Substitutions in a nanobody designed against an Acinetobacter thioredoxin family protein

The target is a thioredoxin family protein from Acinetobacter: MSEITVLTLDNFSSAIRGEDHLDEQIAIIFFSASWCQPCKNMKLVFQKAVENMSGSKVNFGIVDIAQSPNLAQQYGIKSVPSIAIFKASELVKVIAGETTFSHLMDEFKQVFNEVR

The starting nanobody, numbered sequentially along its chain, is: DVQLQESGGGSVQAGGSLTLSCTASGLVFSIYMAGWYRQAPGKERELIATIYDDGSTKYKDSVQGRFIITRDNTGDNTKSTVTLQMNRLKPEDTAVYYCNTFSKRSLEWTWGQGTRVTVSS

Predicted complex (target, then binder):
């Protein structure tokens, strides 16, 4: 139902670009480490947010920083947990650290309302 | 919590060798992984070697077999040195080299200032 794709160098560009014929794609990427307790807490919040966006045309992904440390550095992610929001393959916002479900949904809503 | 100081850069002829060092000070037992990146003029910074706290390593294909990353995991807990041995250097290895570390305590990356390597033919 709700799908969060595990991202590495092999599929990251496709996730943030989307299909070739689309003018604009939103991708929301969770940078995490499996052993990191704040990341485990934030994963639950992220999963809830993804479920509340079922049917949207947003690509959701997760990056394991141990498997793909270069992705964090390529996009200037300085810490985990972090959520990075892309529009049309460009990073538009980073939400660093743990946050609440309601705050996360407010941040997503702001990004969606700026799409025209 | 961790501070980094890089050294060992310089000029060398093609086919030569250089050793880069990255001395980490502070809470060095918290370092989960360390890496070496490089950035050639007009290019994006690229990860070339990573070493993890269990001693395992990963390399970019372009340096595999020529570069060796190591970390001193012995001694006291105030300093650790991450070393990049660079052998059979080529002009395309010319770049600024950066070390970084990731702390499992602060959950943040820390970068060095960079050290320049020039390989002339």
């Amino acid at each position: 139902m709700s799908e969060i794709t595990v991202l590495t160098l092999d599929n990251f560009s496709s996730a943030i670009r989307g299909e070739d014929h689309l003018d604009e794609q939103i991708a929301i990427i969770f940078f995490s480490a499996s052993w990191c307790q704040p990341c485990k807490n934030m994963k639950l919040v992220f999963q809830k947010a993804v479920e509340n966006m079922s049917g949207s045309k947003v690509n959701f992904g997760i990056v394991d920083i141990a498997q793909s440390p270069n992705l964090a550095q390529q996009y200037g992610i300085k810490s985990v947990p972090s959520i990075a929001i892309f529009k049309a393959s460009e990073l538009v916002k980073v939400i660093a650290g743990e946050t609440t479900f309601s705050h996360l949904m407010d941040e997503f809503k702001q990004v969606f309302n700026e799409v025209r | 919590d961790v501070q980094l100081q890089e050294s060992g850069g310089g000029s060398v002829q093609a086919g030569g060798s250089l050793t880069l060092s990255c001395t980490a000070s502070g809470l060095v037992f918290s370092i989960y992984m360390a890496g070496w990146y490089r950035q050639a003029p007009g290019k994006e910074r690229e990860l070339i070697a990573t070493i993890y706290d269990d001693g395992s390593t990963k390399y970019k294909d372009s340096v595999q077999g020529r570069f060796i990353i190591t970390r001193d995991n012995t001694g006291d807990n105030t300093k650790s040195t991450v070393t990049l041995q660079m052998n059979r250097l080529k002009p395309e290895d010319t770049a600024v080299y950066y070390c970084n570390t990731f702390s499992k305590r602060s959950l943040e990356w820390t970068w060095g200032q960079g050290t320049r390597v020039t390989v002339s033919s």

Every structure and binding outcome here comes from prediction, and nothing has been measured.

The first candidate combines M33F, Y52F, K58T and K104R, and its predicted binding is weaker than that of the starting parent sequence. In the parent, binder Met33 rests against target Ile65 and Pro69, Tyr52 hydrogen-bonds to the backbone of target Ala66, Lys104 lies against target Trp35, and Lys58 only grazes the surface. The candidate has no reliable placement, so the loss cannot be traced to one contact.

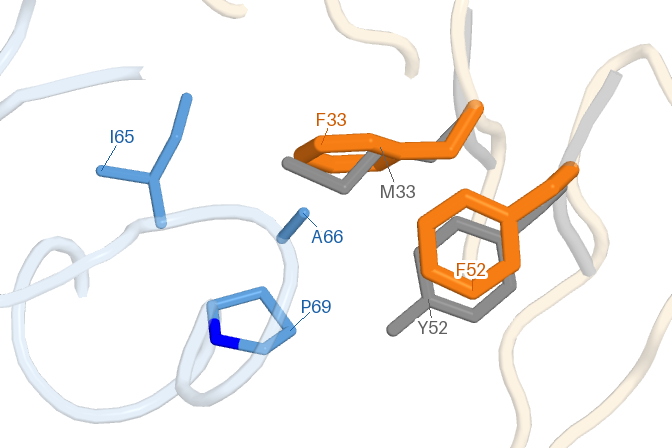
M33F and Y52F beside target Ile65, Ala66 and Pro69, with old side chains gray, new ones orange and target residues blue. Throughout, dashed lines are the polar contacts of just the one model drawn; the text counts only contacts that most of the models share.

With M33F, Y52K, K104R and W109F, computed binding goes down sharply. The parent's Trp109, in CDR3, spans target Ile65, Ala72 and Ile77 through Val80, and forms a backbone hydrogen bond with target Lys78. Phenylalanine offers less surface, but with four changes and no dependable complex, it cannot be singled out.

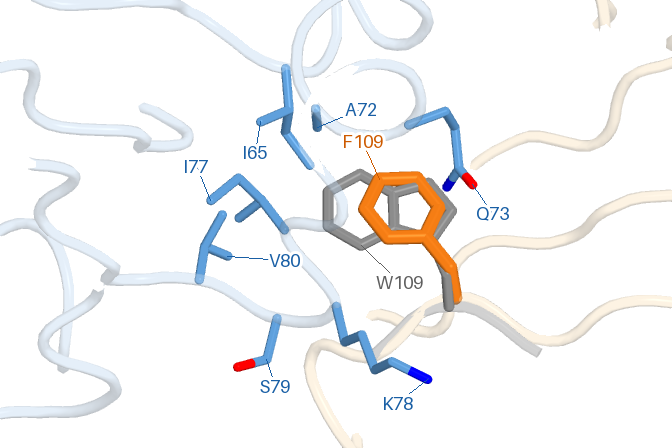
W109F near target Ile65, Ala72, Gln73 and Ile77 through Val80.

The combination Y52M, F102L, L107I and W109P is predicted to be severely damaging. It alters three CDR3 residues that together cover target Trp35, Ile65 and Val80, and leaves the binding mode uncertain. Proline lacks an amide hydrogen and could disrupt backbone pairing with target Lys78, though its effect is not isolated.

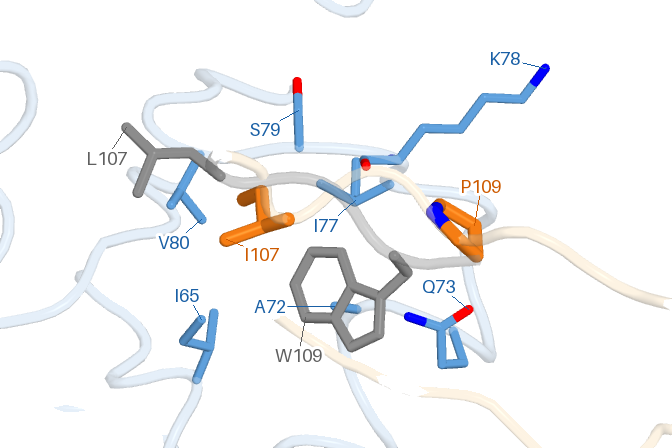
L107I and W109P laid onto the parent's pose, with target Ile65, Ala72, Lys78 and Val80.

T50W alone is expected to reduce affinity greatly. Thr50, in the binder's CDR2, only brushes target Pro69, and the tryptophan version finds no convincing fit. Light contact need not mean spare room, and the indole may simply be too large.

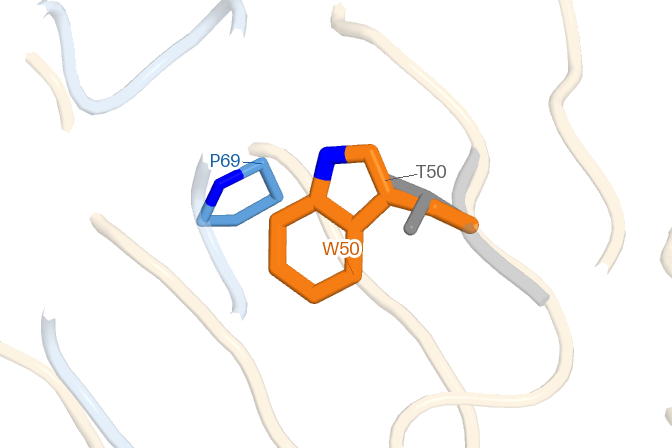
T50W laid onto the parent's pose beside target Pro69.

When M33F, K58T, K104R and W109F come together, computed binding goes down. The parent's contacts with target Trp35, Ile65, Pro69 and the loop around Lys78 have no trustworthy counterparts in the new model, so the cause stays unresolved.

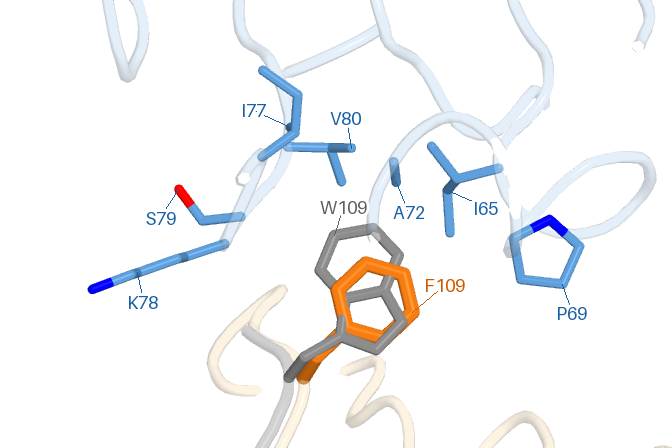
W109F among target Ile65, Pro69, Ala72 and Ile77 through Val80.

F102L by itself makes predicted binding much weaker. Binder Phe102 touches target Trp35, Ile65 and Val80 at once, whereas the leucine candidate cannot be placed with confidence. Both side chains are hydrophobic, which suggests that bridging these residues takes the ring's breadth and flat shape.

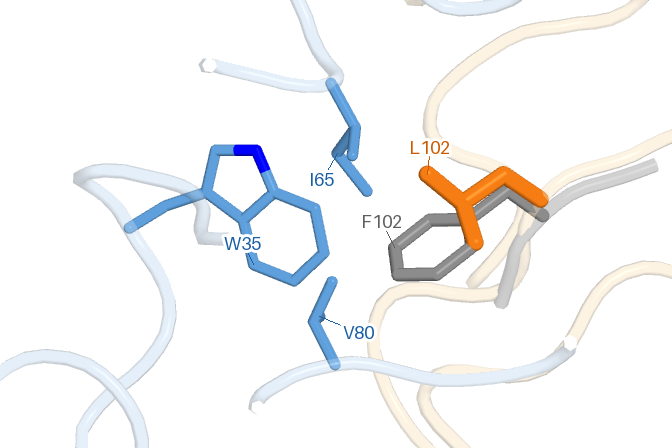
F102L with target Trp35, Ile65 and Val80.

The next candidate, L107G, is predicted to be highly damaging. Binder Leu107 covers target Trp35, Cys36 and Pro38 while its backbone hydrogen-bonds to that of target Val80. No well-defined complex emerges with glycine, which removes the side chain and probably loosens the loop that presents this bond.

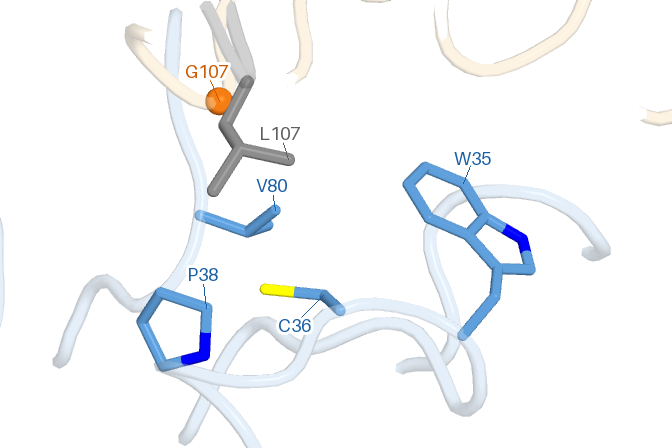
L107G beside target Trp35, Cys36, Pro38 and Val80.

With L107Y, computed binding goes up, and this candidate becomes the parent sequence. Binder Tyr107 keeps leucine's contacts and backbone hydrogen bond, and also packs against target Val80. The larger ring plausibly buries more of this nonpolar patch.

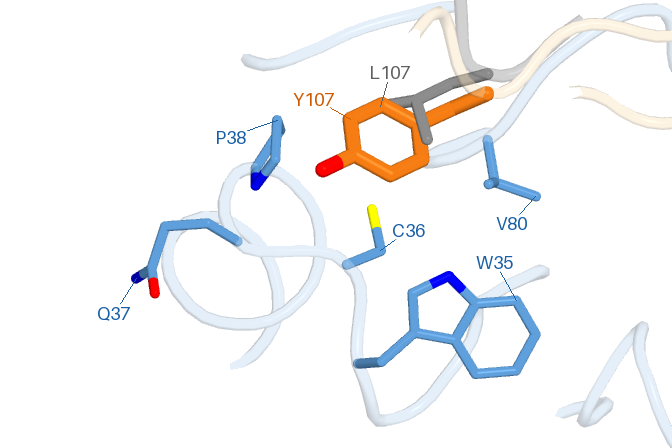
L107Y beside target Trp35, Cys36, Gln37, Pro38 and Val80.

Adding Y32Q, Y52I, K58S and Y107R leaves predicted binding far weaker, with no credible arrangement of the complex. The binder gives up Tyr32 against target Trp35 and Ala66, Tyr52 with its hydrogen bond, and Tyr107 over the nonpolar patch. Losing three aromatic rings and placing a charge at that patch could both contribute.

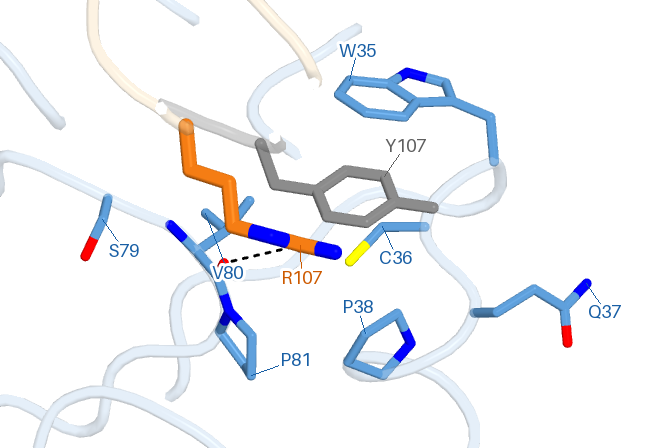
Y107R near target Trp35 through Pro38 and Ser79 through Pro81.

Together, Y32E, M33W, Y52K and F102V are expected to reduce affinity. The nanobody shifts, and all four new side chains touch target Trp35. Binder positions 33 and 102 leave target Ile65, and position 52 loses its hydrogen bond. In the framework, Tyr37 and Leu47 find new contacts around target Ala66 and Pro69, including a hydrogen bond, while framework contacts with target Asn70 and Gln73 disappear. The gains apparently do not cover the losses.

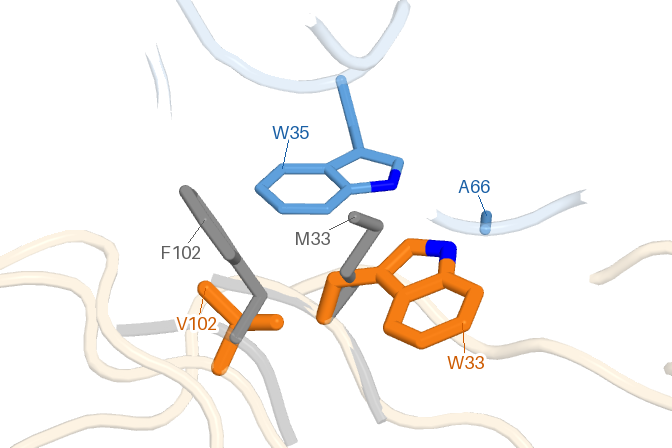
M33W and F102V with target Trp35 and Ala66, the old binder laid onto the new pose.

For F29S, N100S, Y107L and W109F, predicted binding is stronger, and all four pass into the parent sequence. Binder Phe109 keeps target Ile65, Ala72 and Lys78, including the backbone bond, and trades target Ile77, Ser79 and Val80 for Pro69. Binder Leu107 retains all of tyrosine's contacts. At target Gln73, framework Arg45 gains a contact, framework Trp111 loses a hydrogen bond, and the faint touch of binder Asn100 goes. Neither serine contacts the target steadily. The gain cannot be apportioned from this candidate, but phenylalanine at 109 is evidently tolerated in this model.

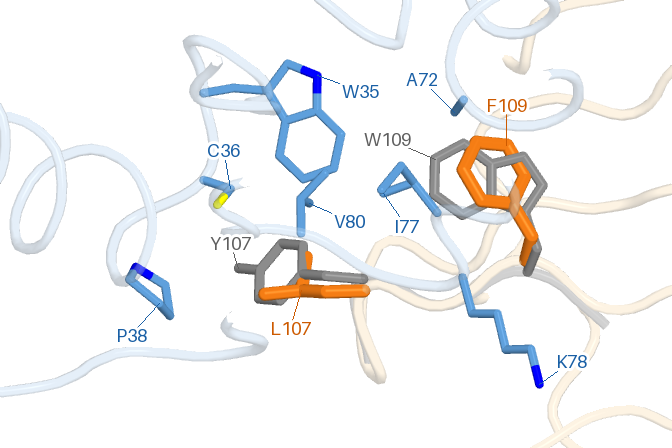
W109F and Y107L with target Trp35, Pro38, Ala72, Lys78 and Val80.

Computed binding drops steeply with M33F, D53S, K58T and K104R.Binder Phe33 meets target Ile65, Ala66 and Pro69 just as methionine does, and binder Arg104 still lies against target Trp35. The other two positions have little or no contact before or after, so the contacts do not explain the drop.

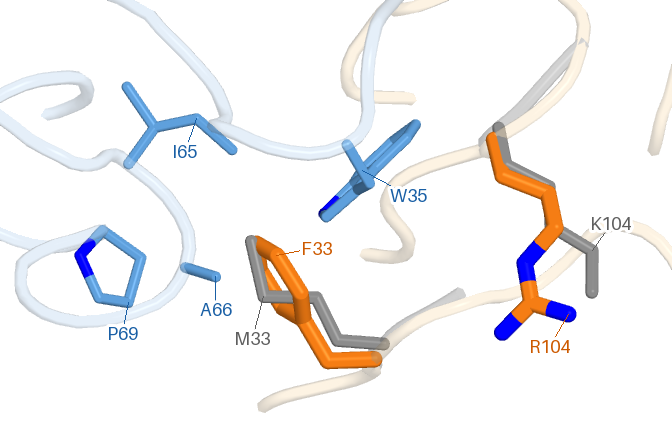
M33F and K104R near target Trp35, Ile65, Ala66 and Pro69.

The reversion S29F is predicted to be damaging, so the parent keeps Ser29. This isolates serine as advantageous in the model, although neither residue at this CDR1 position makes steady contact with the target. An indirect effect on loop shape is possible, but the contacts offer no explanation.

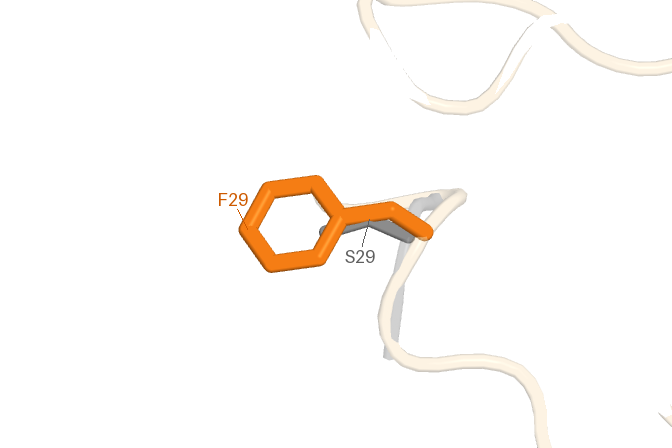
S29F in the binder, with no target residue close enough to draw.

L107Q sends computed binding down a long way. Binder Leu107 sits on target Trp35, Cys36, Pro38 and Val80, and the glutamine candidate has no reliable placement. Its polar amide is probably costly to bury here. Taken with the glycine and tyrosine results, this points to a need for substantial nonpolar surface.

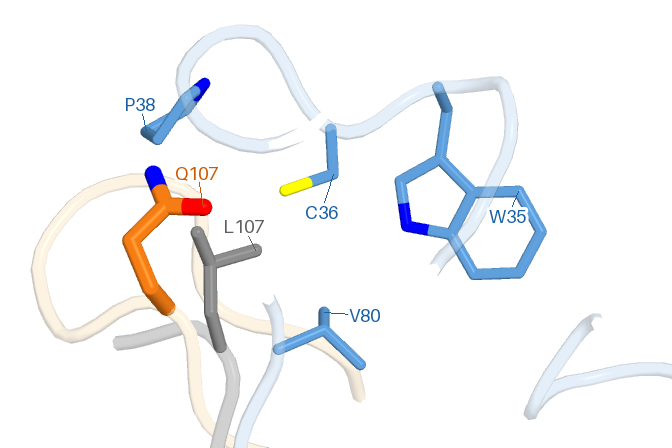
L107Q beside target Trp35, Cys36, Pro38 and Val80.

F109Y is expected to reduce affinity markedly. Binder Tyr109 holds on to target Ala72 and Lys78, backbone bond included, but loses target Ile65 and Pro69. Since the larger tryptophan fits in earlier parents, bulk alone is an unlikely cause. More probably, the hydroxyl at the ring's tip suits this nonpolar site poorly and displaces the ring.

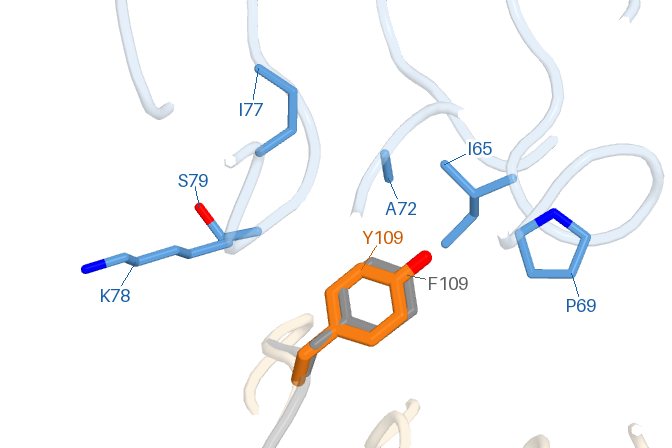
F109Y among target Ile65, Pro69, Ala72 and Ile77 through Ser79.

With Y32V, M33Y, Y52L and F102V, predicted binding is much weaker. The nanobody adopts a different pose in which all four residues touch target Trp35, but none reaches target Ile65, Pro69 or Val80, and the hydrogen bond from position 52 is gone. As in the earlier candidate containing F102V, gathering around one tryptophan seems a poor exchange for broader coverage.

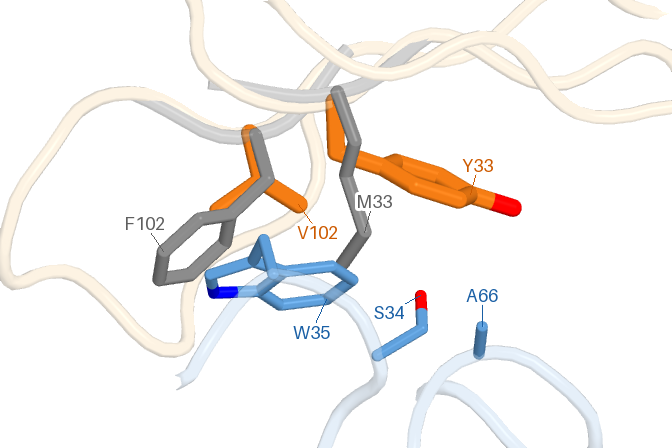
M33Y and F102V with target Ser34, Trp35 and Ala66, the old binder laid onto the new pose.

F102L, now made in the parent carrying Phe109, is again predicted to be severely damaging. The ring that bridges target Trp35, Ile65 and Val80 is removed, and no dependable complex remains. The same result in two backgrounds strengthens the inference that leucine cannot fill this space.

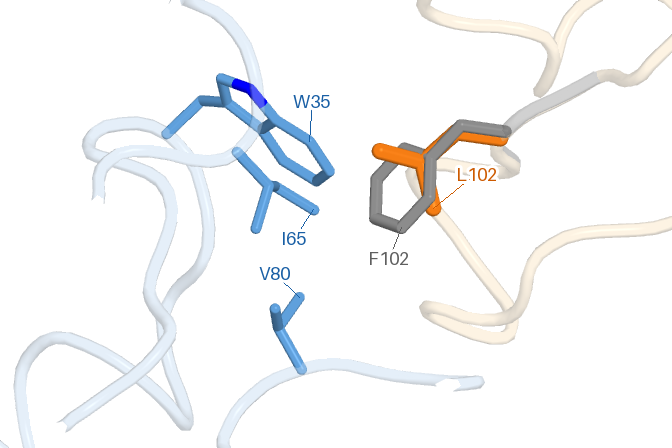
F102L beside target Trp35, Ile65 and Val80.

The best design overall differs from the start by F29S, N100S and W109F, and has much stronger predicted binding and a confidently modelled interface: DVQLQESGGGSVQAGGSLTLSCTASGLVSSIYMAGWYRQAPGKERELIATIYDDGSTKYKDSVQGRFIITRDNTGDNTKSTVTLQMNRLKPEDTAVYYCSTFSKRSLEFTWGQGTRVTVSS

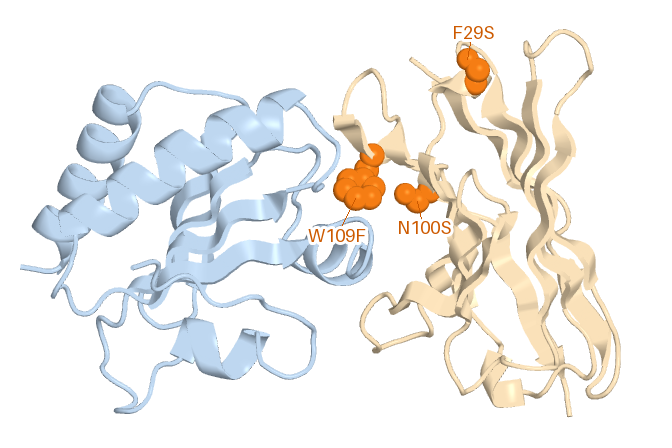
The whole final complex, with the target pale blue, the binder pale orange and the side chains that differ from the start as orange spheres.

The predictions favor a binder whose CDR3 covers the target's nonpolar surface around Trp35, Ile65 and Val80 while pairing backbone to backbone with target Lys78 and Val80. That means phenylalanine at binder position 102, leucine or tyrosine at 107, and phenylalanine or tryptophan at 109. Around this core, the favored designs keep binder Tyr32 and Lys104 on target Trp35, binder Met33 on target Ile65 and Pro69, and binder Tyr52 bonded to the backbone of target Ala66, although none of these four is changed on its own. Framework residues extend the interface to target Asn70 and Gln73, and serine is preferred to phenylalanine at binder position 29 despite making no steady contact.

The predictions argue against tryptophan at binder position 50, leucine at 102, glycine or glutamine at 107, and tyrosine at 109. They also disfavor every tested combination that replaces several target-facing CDR1 and CDR2 residues along with part of CDR3.